Single and paired swaps in a nanobody against a MarR family protein

The target is a MarR family protein from Haladaptatus, and the sequence may be one domain of it: MHTERDDSESLPEARLHIEEGTNGRRAMAFLAANDGHAFTRSEIRDGTGISDGSIGSVLTRLADDGLLEHRGQYWTLSVEKMDEIDSEALLAELREEWNEGW
The binder is a nanobody, numbered straight along its chain, and it started as: DVQLVESGGGLVNPGGSLRLSCAASGRTSNVLRYGWFRQAPGKEREFVVAINALDFTMDAVSLEGRFTISRDNAKNTVYLQINSLRPEDTAVYYCASLLYDDDSDDDDPAHYSYWGQGTLVTVSS

Predicted complex (target, then binder):
């Protein structure tokens, strides 16, 4: 067994994959389509259609994984994380899905 | 307090496929991500793939999509599927887990990595 404190906040060049039809993908798509803006939980819930019972855990899980930042009542995509990974193609795909009626 | 045991390594032919398993036990509910890393002789340990609590996955761009992570929560087991094996894939493969420090009293909780002992994959040249 080997255990070490992990203070690393960066990965090597890596691609992020998100399964279609999940609440996590819907939340990411909403935020990617509105990049540069921060939203409250209620605004994201209303924009995505994610249920009131699910929205809190989705946002918390994404923030725990470092994909979102949560400051006060507002949530946004982590600019630092999106710059660390090879995210451009995925973000473009998510924006198109949102614009096409997701 | 997560224990990880890898299995499934061995000698394989180029072009073949192999599935590695990682049995997890302990405080698995605190795991933020599971990952696979590898270390070839004389080289630094490198990232291969990872999976988070929402089943988002990541893979190293340099591996050209040949490596896929999955998991079975009922068995607390994480898998690595390796396809189109090449001699340069010869390495010890490590399963890893990332947990947050839930014993911290401060506002900046630390993360800890737990590692298995590794399983050797050898691709004949």
């Amino acid at each position: 067994m080997h255990t070490e404190r992990d203070d690393s906040e960066s990965l090597p060049e890596a691609r992020l994959h998100i399964e279609e039809g999940t609440n996590g993908r819907r939340a990411m798509a909403f935020l990617a389509a509105n990049d540069g803006h921060a939203f409250t939980r209620s605004e994201i819930r209303d924009g995505t259609g994610i249920s009131d019972g699910s929205i809190g855990s989705v946002l918390t899980r994404l923030a725990d994984d470092g994909l979102l930042e949560h400051r006060g009542q507002y949530w946004t995509l982590s600019v630092e994380k999106m710059d660390e990974i090879d995210s451009e193609a995925l973000l473009a795909e998510l924006r198109e899905e949102w614009n096409e009626g997701w | 307090d997560v224990q990880l045991v890898e299995s499934g390594g061995g000698l394989v032919n180029p072009g073949g496929s192999l599935r590695l398993s990682c049995a997890a036990s302990g405080r698995t509910s605190n795991v933020l991500r599971y990952g696979w890393f590898r270390q070839a002789p004389g080289k630094e340990r490198e990232f291969v793939v990872a999976i988070n609590a929402l089943d988002f996955t990541m893979d190293a761009v340099s591996l050209e999509g040949r490596f896929t992570i999955s998991r079975d929560n009922a068995k607390n087991t994480v898998y690595l599927q390796i396809n189109s094996l090449r001699p340069e894939d010869t390495a010890v493969y490590y399963c890893a887990s990332l947990l947050y420090d839930d014993d911290s009293d401060d506002d900046d909780p630390a993360h800890y990595s737990y590692w298995g002992q590794g399983t050797l994959v050898t691709v004949s040249s």
The structures and the outcomes described here are all computed predictions, and nothing was measured.

Trial 1. Two swaps were made together in the starting nanobody, L32T in CDR1 and Y112P in CDR3. L32 had rested against the target's D64, and Y112 had lain against the target's R5. The complex formed by the target and the binder bearing L32T and Y112P is likely much looser than with the working design, which stayed as it was. The variant's modelled pose was too uncertain for new contacts to be read. T32 is smaller and more polar than leucine, and P112 has no aromatic ring, so weaker contact at both places is a plausible cause, though the pair cannot be separated.

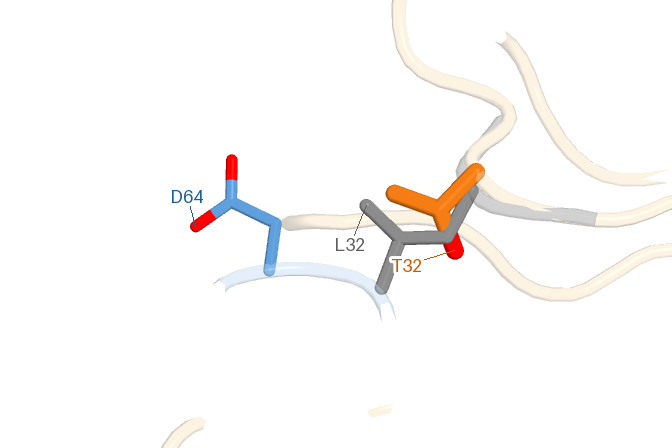
Close-up of L32T laid onto the earlier design's pose, with the old side chain in gray, the new one in orange and the target's D64 in blue. Here and below, any dashes link polar atoms that lie close in one sampled model; the text counts only contacts that most of the models share.

Trial 2. The next pair was L54Y in CDR2 and Y112V in CDR3. L54 had sat against the target's R61 and L62, while Y112 again started from its contact with R5. L54Y with Y112V is likely, relative to the working design, strongly detrimental to binding the target, and neither swap was kept. Once more the model gave no dependable contacts for the new residues. Y54 is much bulkier than leucine and V112 lacks the aromatic ring, so either change may have contributed.

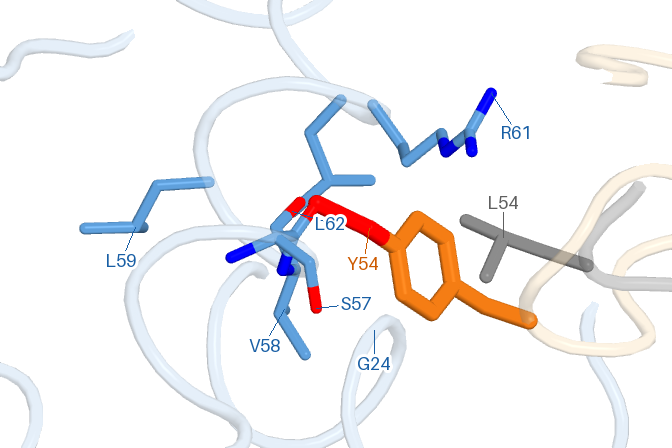
Close-up of L54Y near target residues including R61 and L62.

Trial 3. This trial paired T57S in CDR2 with H111K in CDR3. T57 had bonded backbone to backbone with the target's H17, and H111 had done the same with the target's D6. The T57S and H111K variant is thought to leave this binder about as able to bind the target as before, and the working design was not changed. S57 kept the backbone bond to H17, but K111 held no lasting contact with the target. Elsewhere, the binder's D59 came to touch H17, and its F47 lost touch with P12. Serine is a slightly smaller residue that still carries a hydroxyl, which may be why the change at 57 was tolerated.

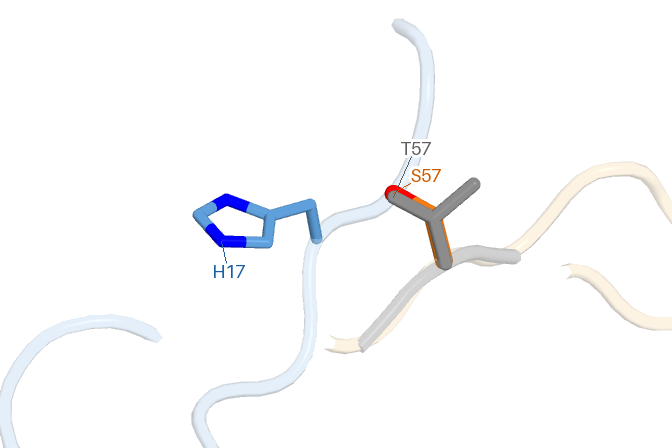
Close-up of T57S beside the target's H17.

Trial 4. F56K in CDR2 was combined with Y112E in CDR3. F56 had filled a largely greasy patch of the target made by L16, I18, G24, M28, L62 and L67, and Y112 had touched R5. The complex formed by the target and the binder bearing F56K and Y112E is likely much looser than with the working design, so both swaps were dropped. No trustworthy contacts emerged for either new residue. A charged lysine suits a greasy patch poorly, which probably accounts for part of the loss. E112 could in principle have attracted the positive R5, but it too lacks tyrosine's ring.

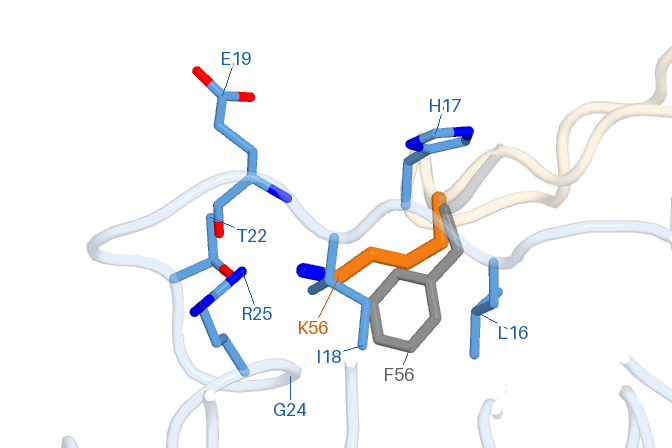
Close-up of F56K laid onto the earlier design's pose, near target residues including L16, I18 and G24.

Trial 5. Two neighbors in CDR3 changed together, A110P and H111L. A110 had touched the target's R5, and H111 had held its backbone bond to D6. A110P with H111L is likely, relative to the working design, strongly detrimental to binding the target, and the working design stood. The pose was again too unsure to show what P110 and L111 did. H111K had been tolerated in trial 3, so losing histidine is not obviously the cause, and the contacts leave the matter open.

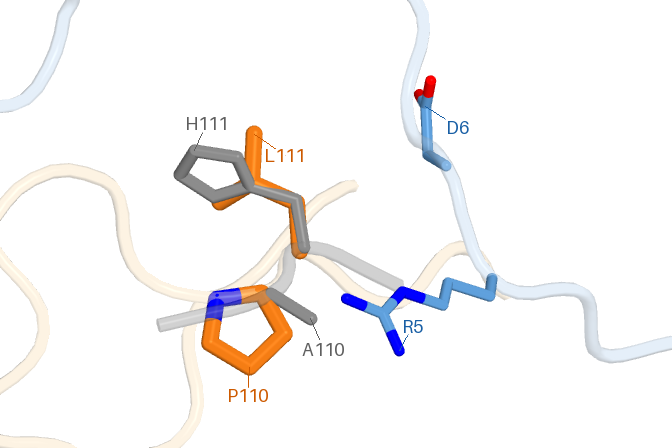
Close-up of A110P and H111L laid onto the earlier design's pose, near the target's R5 and D6.

Trial 6. T57S returned, this time with M58Y beside it in CDR2. T57 still had its backbone bond to H17, and M58 had lain against the target's L11, R15, L16 and I85. The variant with T57S and M58Y is thought to leave this binder much better able to bind the target, and both swaps were carried forward. The modelled pose shifted. Y58 now touched L16, D65, K81 and I85 and made a hydrogen bond to D65, while S57 kept its bond to H17. The binder's D106 formed a salt bridge with K81 but also came close to D65, another acid. D59 touched H17, and F47 let go of P12. Tyrosine offers both an aromatic ring and a polar hydroxyl, which probably suits a spot where greasy and charged residues meet.

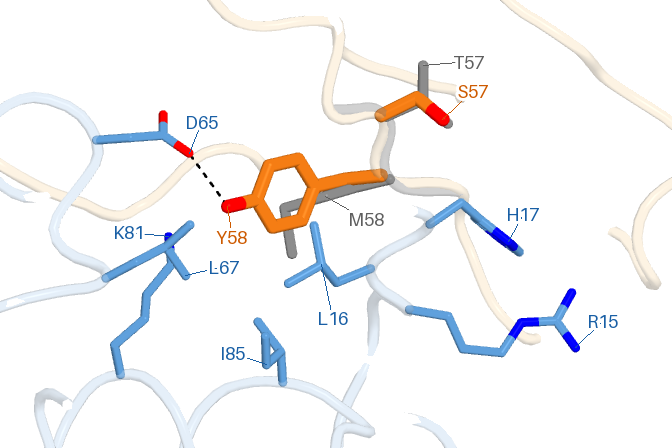
Close-up of T57S and M58Y near target residues including H17, L16, D65 and K81.

Trial 7. From this new working design, N52R and S57R were tried together in CDR2. N52 had touched the target's D65 and hydrogen-bonded to it, and S57 had its backbone bond to H17. The complex formed by the target and the binder bearing N52R and S57R is likely much looser than with the working design, which was retained. Contacts for the two arginines could not be read with any confidence. Opposite charge alone might have drawn R52 toward D65, so the likelier problem is the bulk of two large side chains in places that had held small ones.

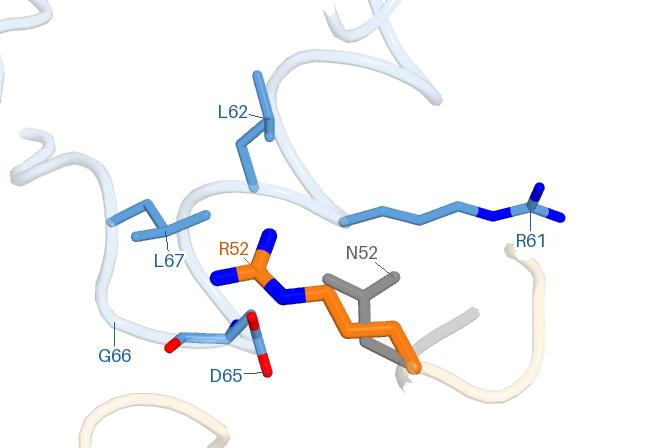
Close-up of N52R laid onto the earlier design's pose, near target residues including D65, R61 and L62.

Trial 8. L54P and D59P put two prolines into CDR2. L54 had rested on R61 and L62. D59 had done several jobs, with a backbone bond and a salt bridge to the target's R15, and a hydrogen bond and close contact with H17. L54P with D59P is likely, relative to the working design, strongly detrimental to binding the target, and neither was kept. The variant gave no reliable view of its contacts. Proline has no charge, so P59 could not have replaced the salt bridge to R15, which is one probable reason for the loss.

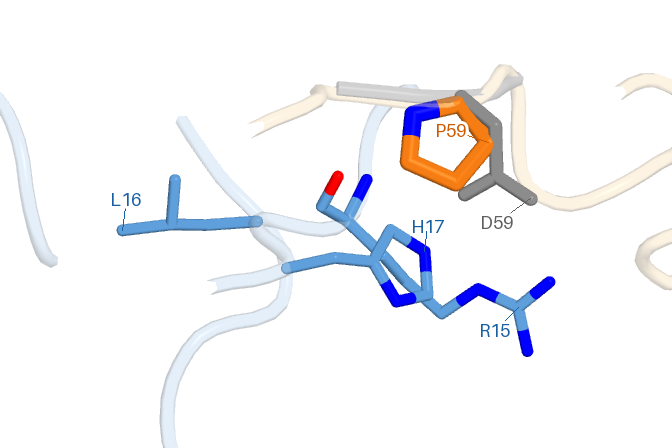
Close-up of D59P laid onto the earlier design's pose, near the target's R15, L16 and H17.

Trial 9. R33H in CDR1 was joined by S104V in CDR3. R33 had formed a salt bridge with D65, though it also sat close to the like-charged K81, and the backbone of S104 had hydrogen-bonded to K81. The R33H and S104V variant is thought to leave this binder much less able to bind the target, so the working design did not change. H33 only grazed D65, and V104 only grazed D64 and K81. Y58 lost its contact with I85, and D106 lost its salt bridge with K81. Histidine is smaller than arginine and less reliably charged, so a weaker hold on D65 probably mattered.

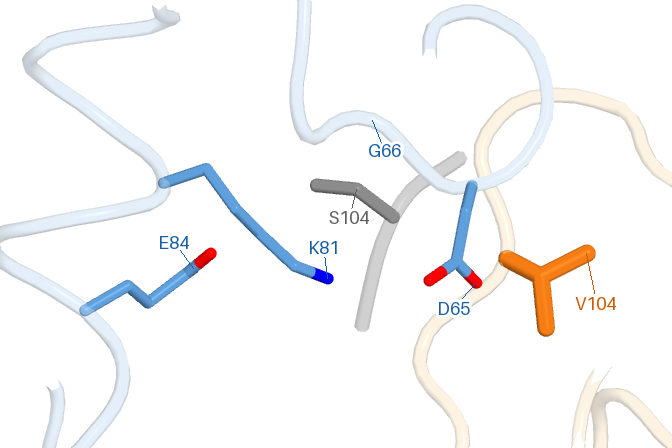
Close-up of S104V near target residues including K81 and D65.

Trial 10. R33K was tested with N52S, so both residues facing D65 changed at once. R33 had its salt bridge there, and N52 its hydrogen bond. The complex formed by the target and the binder bearing R33K and N52S is likely looser than with the working design, and the swaps were set aside. K33 kept the salt bridge, along with the uneasy closeness to K81, but S52 made only slight contact with D65 and no hydrogen bond. Serine is shorter than asparagine, so the lost bond is the more visible suspect, although K33 may have played a part.

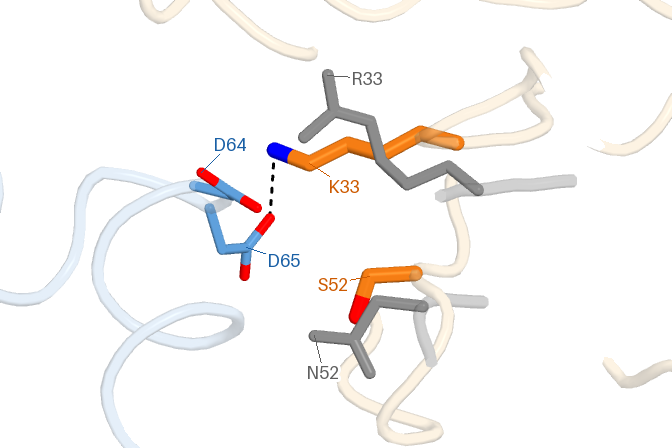
Close-up of R33K and N52S near the target's D64 and D65.

Trial 11. F56L and S57V were paired in CDR2. F56 still covered the greasy patch of L16, I18, G24, M28, L62 and L67, and S57 was bonded to the backbone of H17. F56L with S57V is likely, relative to the working design, strongly detrimental to binding the target, and the earlier residues stayed. L56 reached only L16 and I18. V57 kept the backbone bond and also touched H17, while D106 moved away from both D65 and K81. Leucine is greasy but smaller than phenylalanine and has no ring, so an underfilled patch is a likely reason.

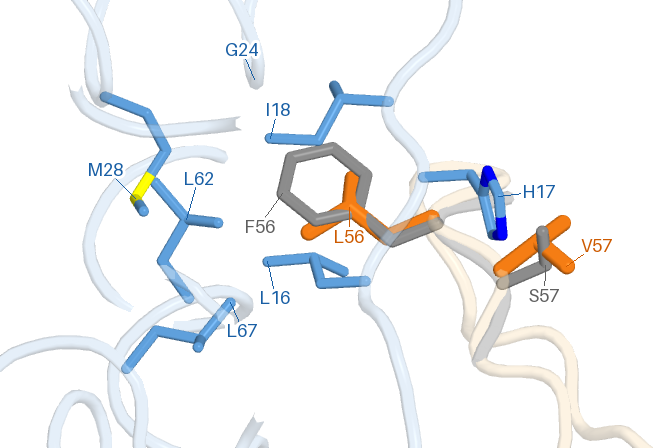
Close-up of F56L and S57V near target residues including L16, I18, M28 and L67.

Trial 12. D55G was made alongside Y58M, which put the starting residue back at 58. D55 had held no lasting contact with the target, whereas Y58 had touched L16, D65, K81 and I85 and hydrogen-bonded to D65. The D55G and Y58M variant is thought to leave this binder much less able to bind the target, and Y58 was kept. M58 lay against A14, R15, L16 and I85, and G55 touched nothing steadily. Methionine cannot supply tyrosine's polar hydroxyl, so the lost bond to D65 probably counted, with some doubt left by D55G.

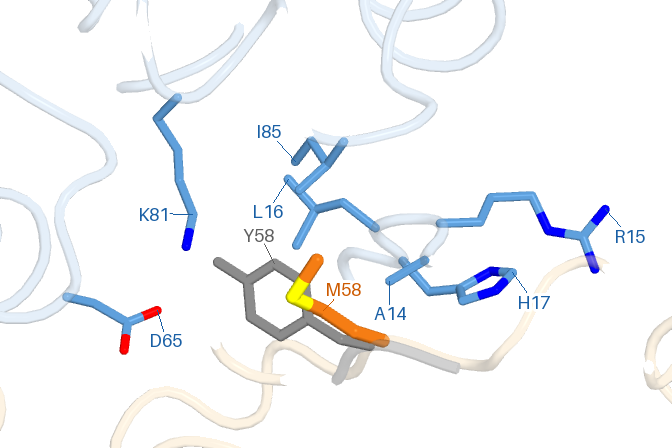
Close-up of Y58M near target residues including L16, D65, K81 and I85.

Trial 13. D59G in CDR2 was combined with S104N in CDR3. D59 had its salt bridge and backbone bond to R15 and its contacts with H17, and the backbone of S104 was bonded to K81. The complex formed by the target and the binder bearing D59G and S104N is likely much looser than with the working design, which remained in place. No new contacts could be trusted. Glycine has no side chain to carry a charge, so losing the salt bridge to R15 is a reasonable explanation, but S104N was not tested apart.

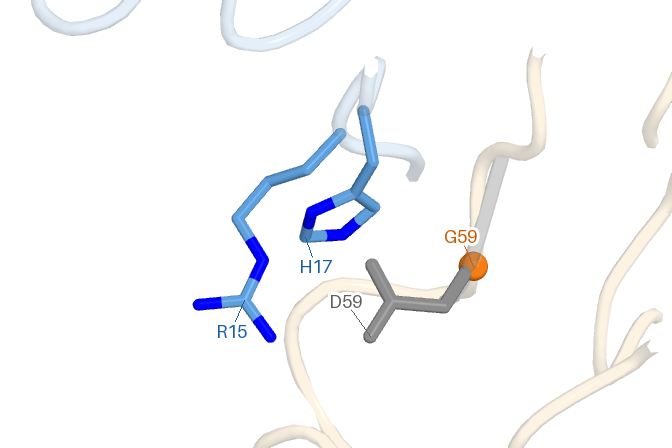
Close-up of D59G laid onto the earlier design's pose, near the target's R15 and H17.

Trial 14. S57T restored the starting threonine, and D106H changed a CDR3 acid. S57 had its backbone bond to H17, while D106 had a salt bridge with K81 but also sat near the like-charged D65. S57T with D106H is likely, relative to the working design, beneficial for binding the target, and both swaps were carried forward. T57 kept the bond to H17, H106 made no lasting contact, and L32 came to rest on D64. Removing a negative charge from beside D65 may have been worth more than the salt bridge given up.

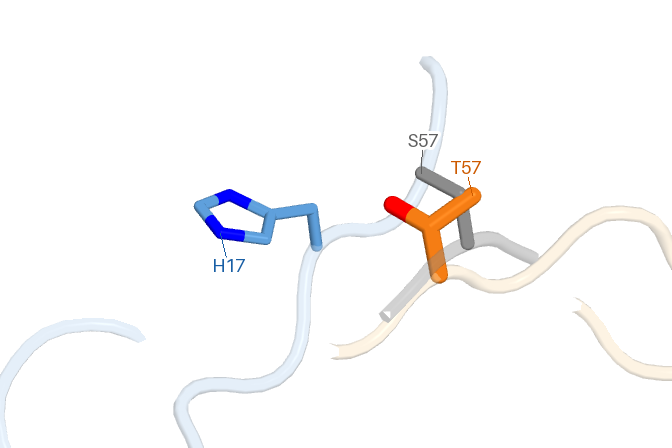
Close-up of S57T beside the target's H17.

Trial 15. T57S was tried again, now with Y58F. T57 had its backbone bond to H17, and Y58 touched L16 and D65 and hydrogen-bonded to D65. The T57S and Y58F variant is thought to leave this binder less able to bind the target, so T57 and Y58 both stayed. S57 kept its bond, while F58 touched L16 and L67 and no longer met D65. Phenylalanine keeps the ring but lacks the hydroxyl, which points to the bond with D65 as the likely loss.

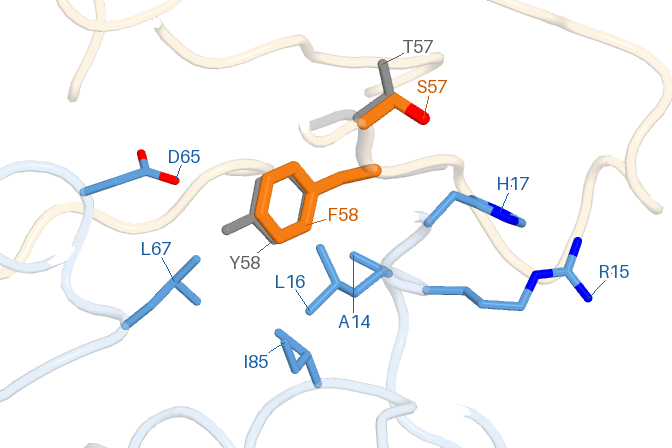
Close-up of T57S and Y58F near target residues including H17, L16, D65 and L67.

Trial 16. R33F in CDR1 was paired with L54G in CDR2. R33 had its salt bridge with D65, and L54 rested on R61 and L62. The complex formed by the target and the binder bearing R33F and L54G is likely much looser than with the working design, and neither swap was adopted. F33 still touched D65, but without a charge to pair with it, and G54 held nothing. A53 also lost R61, while Y58 gained contact with K81. A missing charge and a missing greasy side chain probably both hurt, in shares that cannot be told.

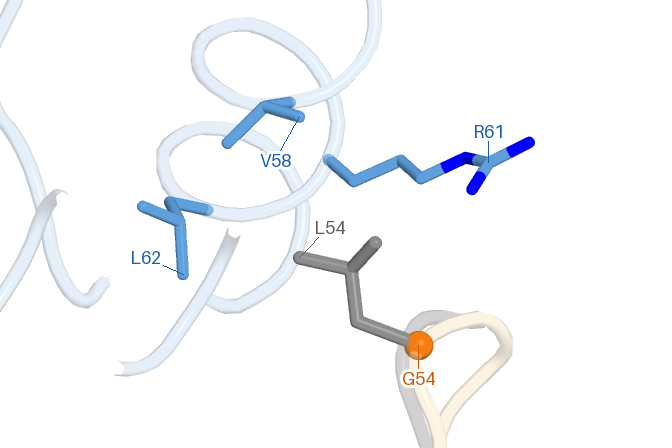
Close-up of L54G near the target's V58, R61 and L62.

Trial 17. L32I in CDR1 went with H106S in CDR3. L32 had lain against D64, and H106 had no lasting contact. L32I with H106S is likely, relative to the working design, beneficial for binding the target, and both became part of it. The pose shifted. I32 touched D64 and D65, and S106 still made no steady contact. R33 gained a hydrogen bond to the backbone of the target's E9 and a contact with L11, F37 reached S8, and V61 lost A14. Isoleucine is as greasy as leucine and much the same size, so the gain may owe more to the shift than to the side chain itself.

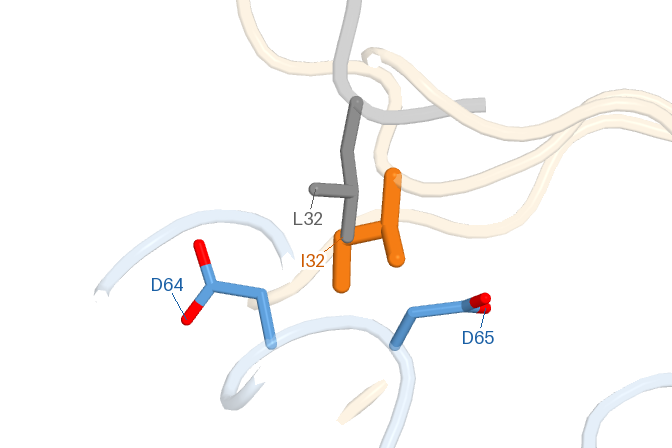
Close-up of L32I near the target's D64 and D65.

Trial 18. I32Y was combined with Y58M. I32 had touched D64 and D65, and Y58 had touched L11, A14, L16 and D65, with its hydrogen bond to D65. The I32Y and Y58M variant is thought to leave this binder much less able to bind the target, and the working design was left alone. Y32 did gain hydrogen bonds to D65, both to its side chain and to its backbone. M58, however, touched only R15, L16 and I85. The pose shifted, R33 lost E9 and L11, V61 gained E13 and A14, and the binder's D101 came close to the like-charged D64. The new bonds from Y32 apparently did not make up for what was lost.

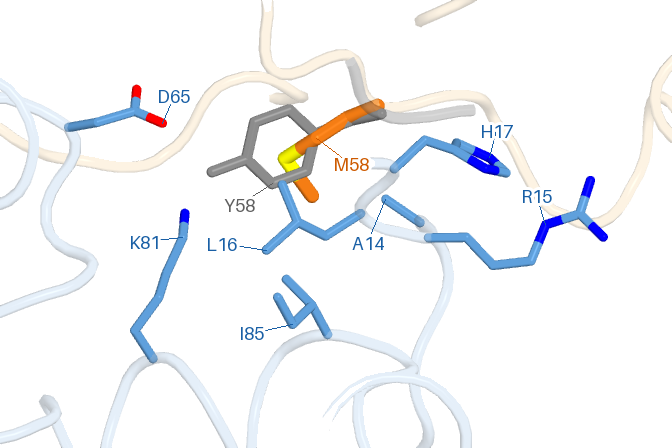
Close-up of Y58M near target residues including L16, R15, D65 and I85.

The best design overall was the one reached in trial 17. It differs from the start by L32I, M58Y and D106S, and it is predicted to bind much better than the starting nanobody. Its sequence is: DVQLVESGGGLVNPGGSLRLSCAASGRTSNVIRYGWFRQAPGKEREFVVAINALDFTYDAVSLEGRFTISRDNAKNTVYLQINSLRPEDTAVYYCASLLYDDDSDSDDPAHYSYWGQGTLVTVSS

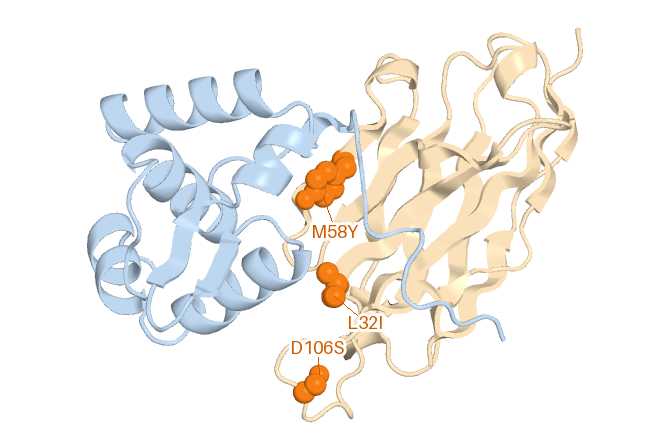
The whole final complex, with the target in pale blue, the binder in pale orange and the side chains that differ from the start as orange spheres.

What the predictions favor for this target is a CDR2 that joins greasy and polar contacts. Position 58 wants tyrosine, since methionine and phenylalanine both lost its hydrogen bond to D65 and did worse. Position 56 wants a full-sized aromatic such as phenylalanine over the greasy patch of L16, I18, M28, L62 and L67, not a charge or a smaller side chain. Position 54 suits leucine against R61 and L62, position 52 suits asparagine facing D65, and position 59 wants an acid for R15. Position 57 can be threonine or serine with little apparent difference.

In CDR1, position 33 favors arginine for its salt bridge with D65, and position 32 favors a medium-sized greasy residue beside D64. In CDR3, tyrosine at 112 is the safer choice near R5, and an acid at 106 is best avoided where it would sit near D65. Prolines at 54, 59, 110 and 112 all appeared in variants predicted to do much worse. Most of these swaps were tested in pairs, so the advice for any single position is a lean and not a proof.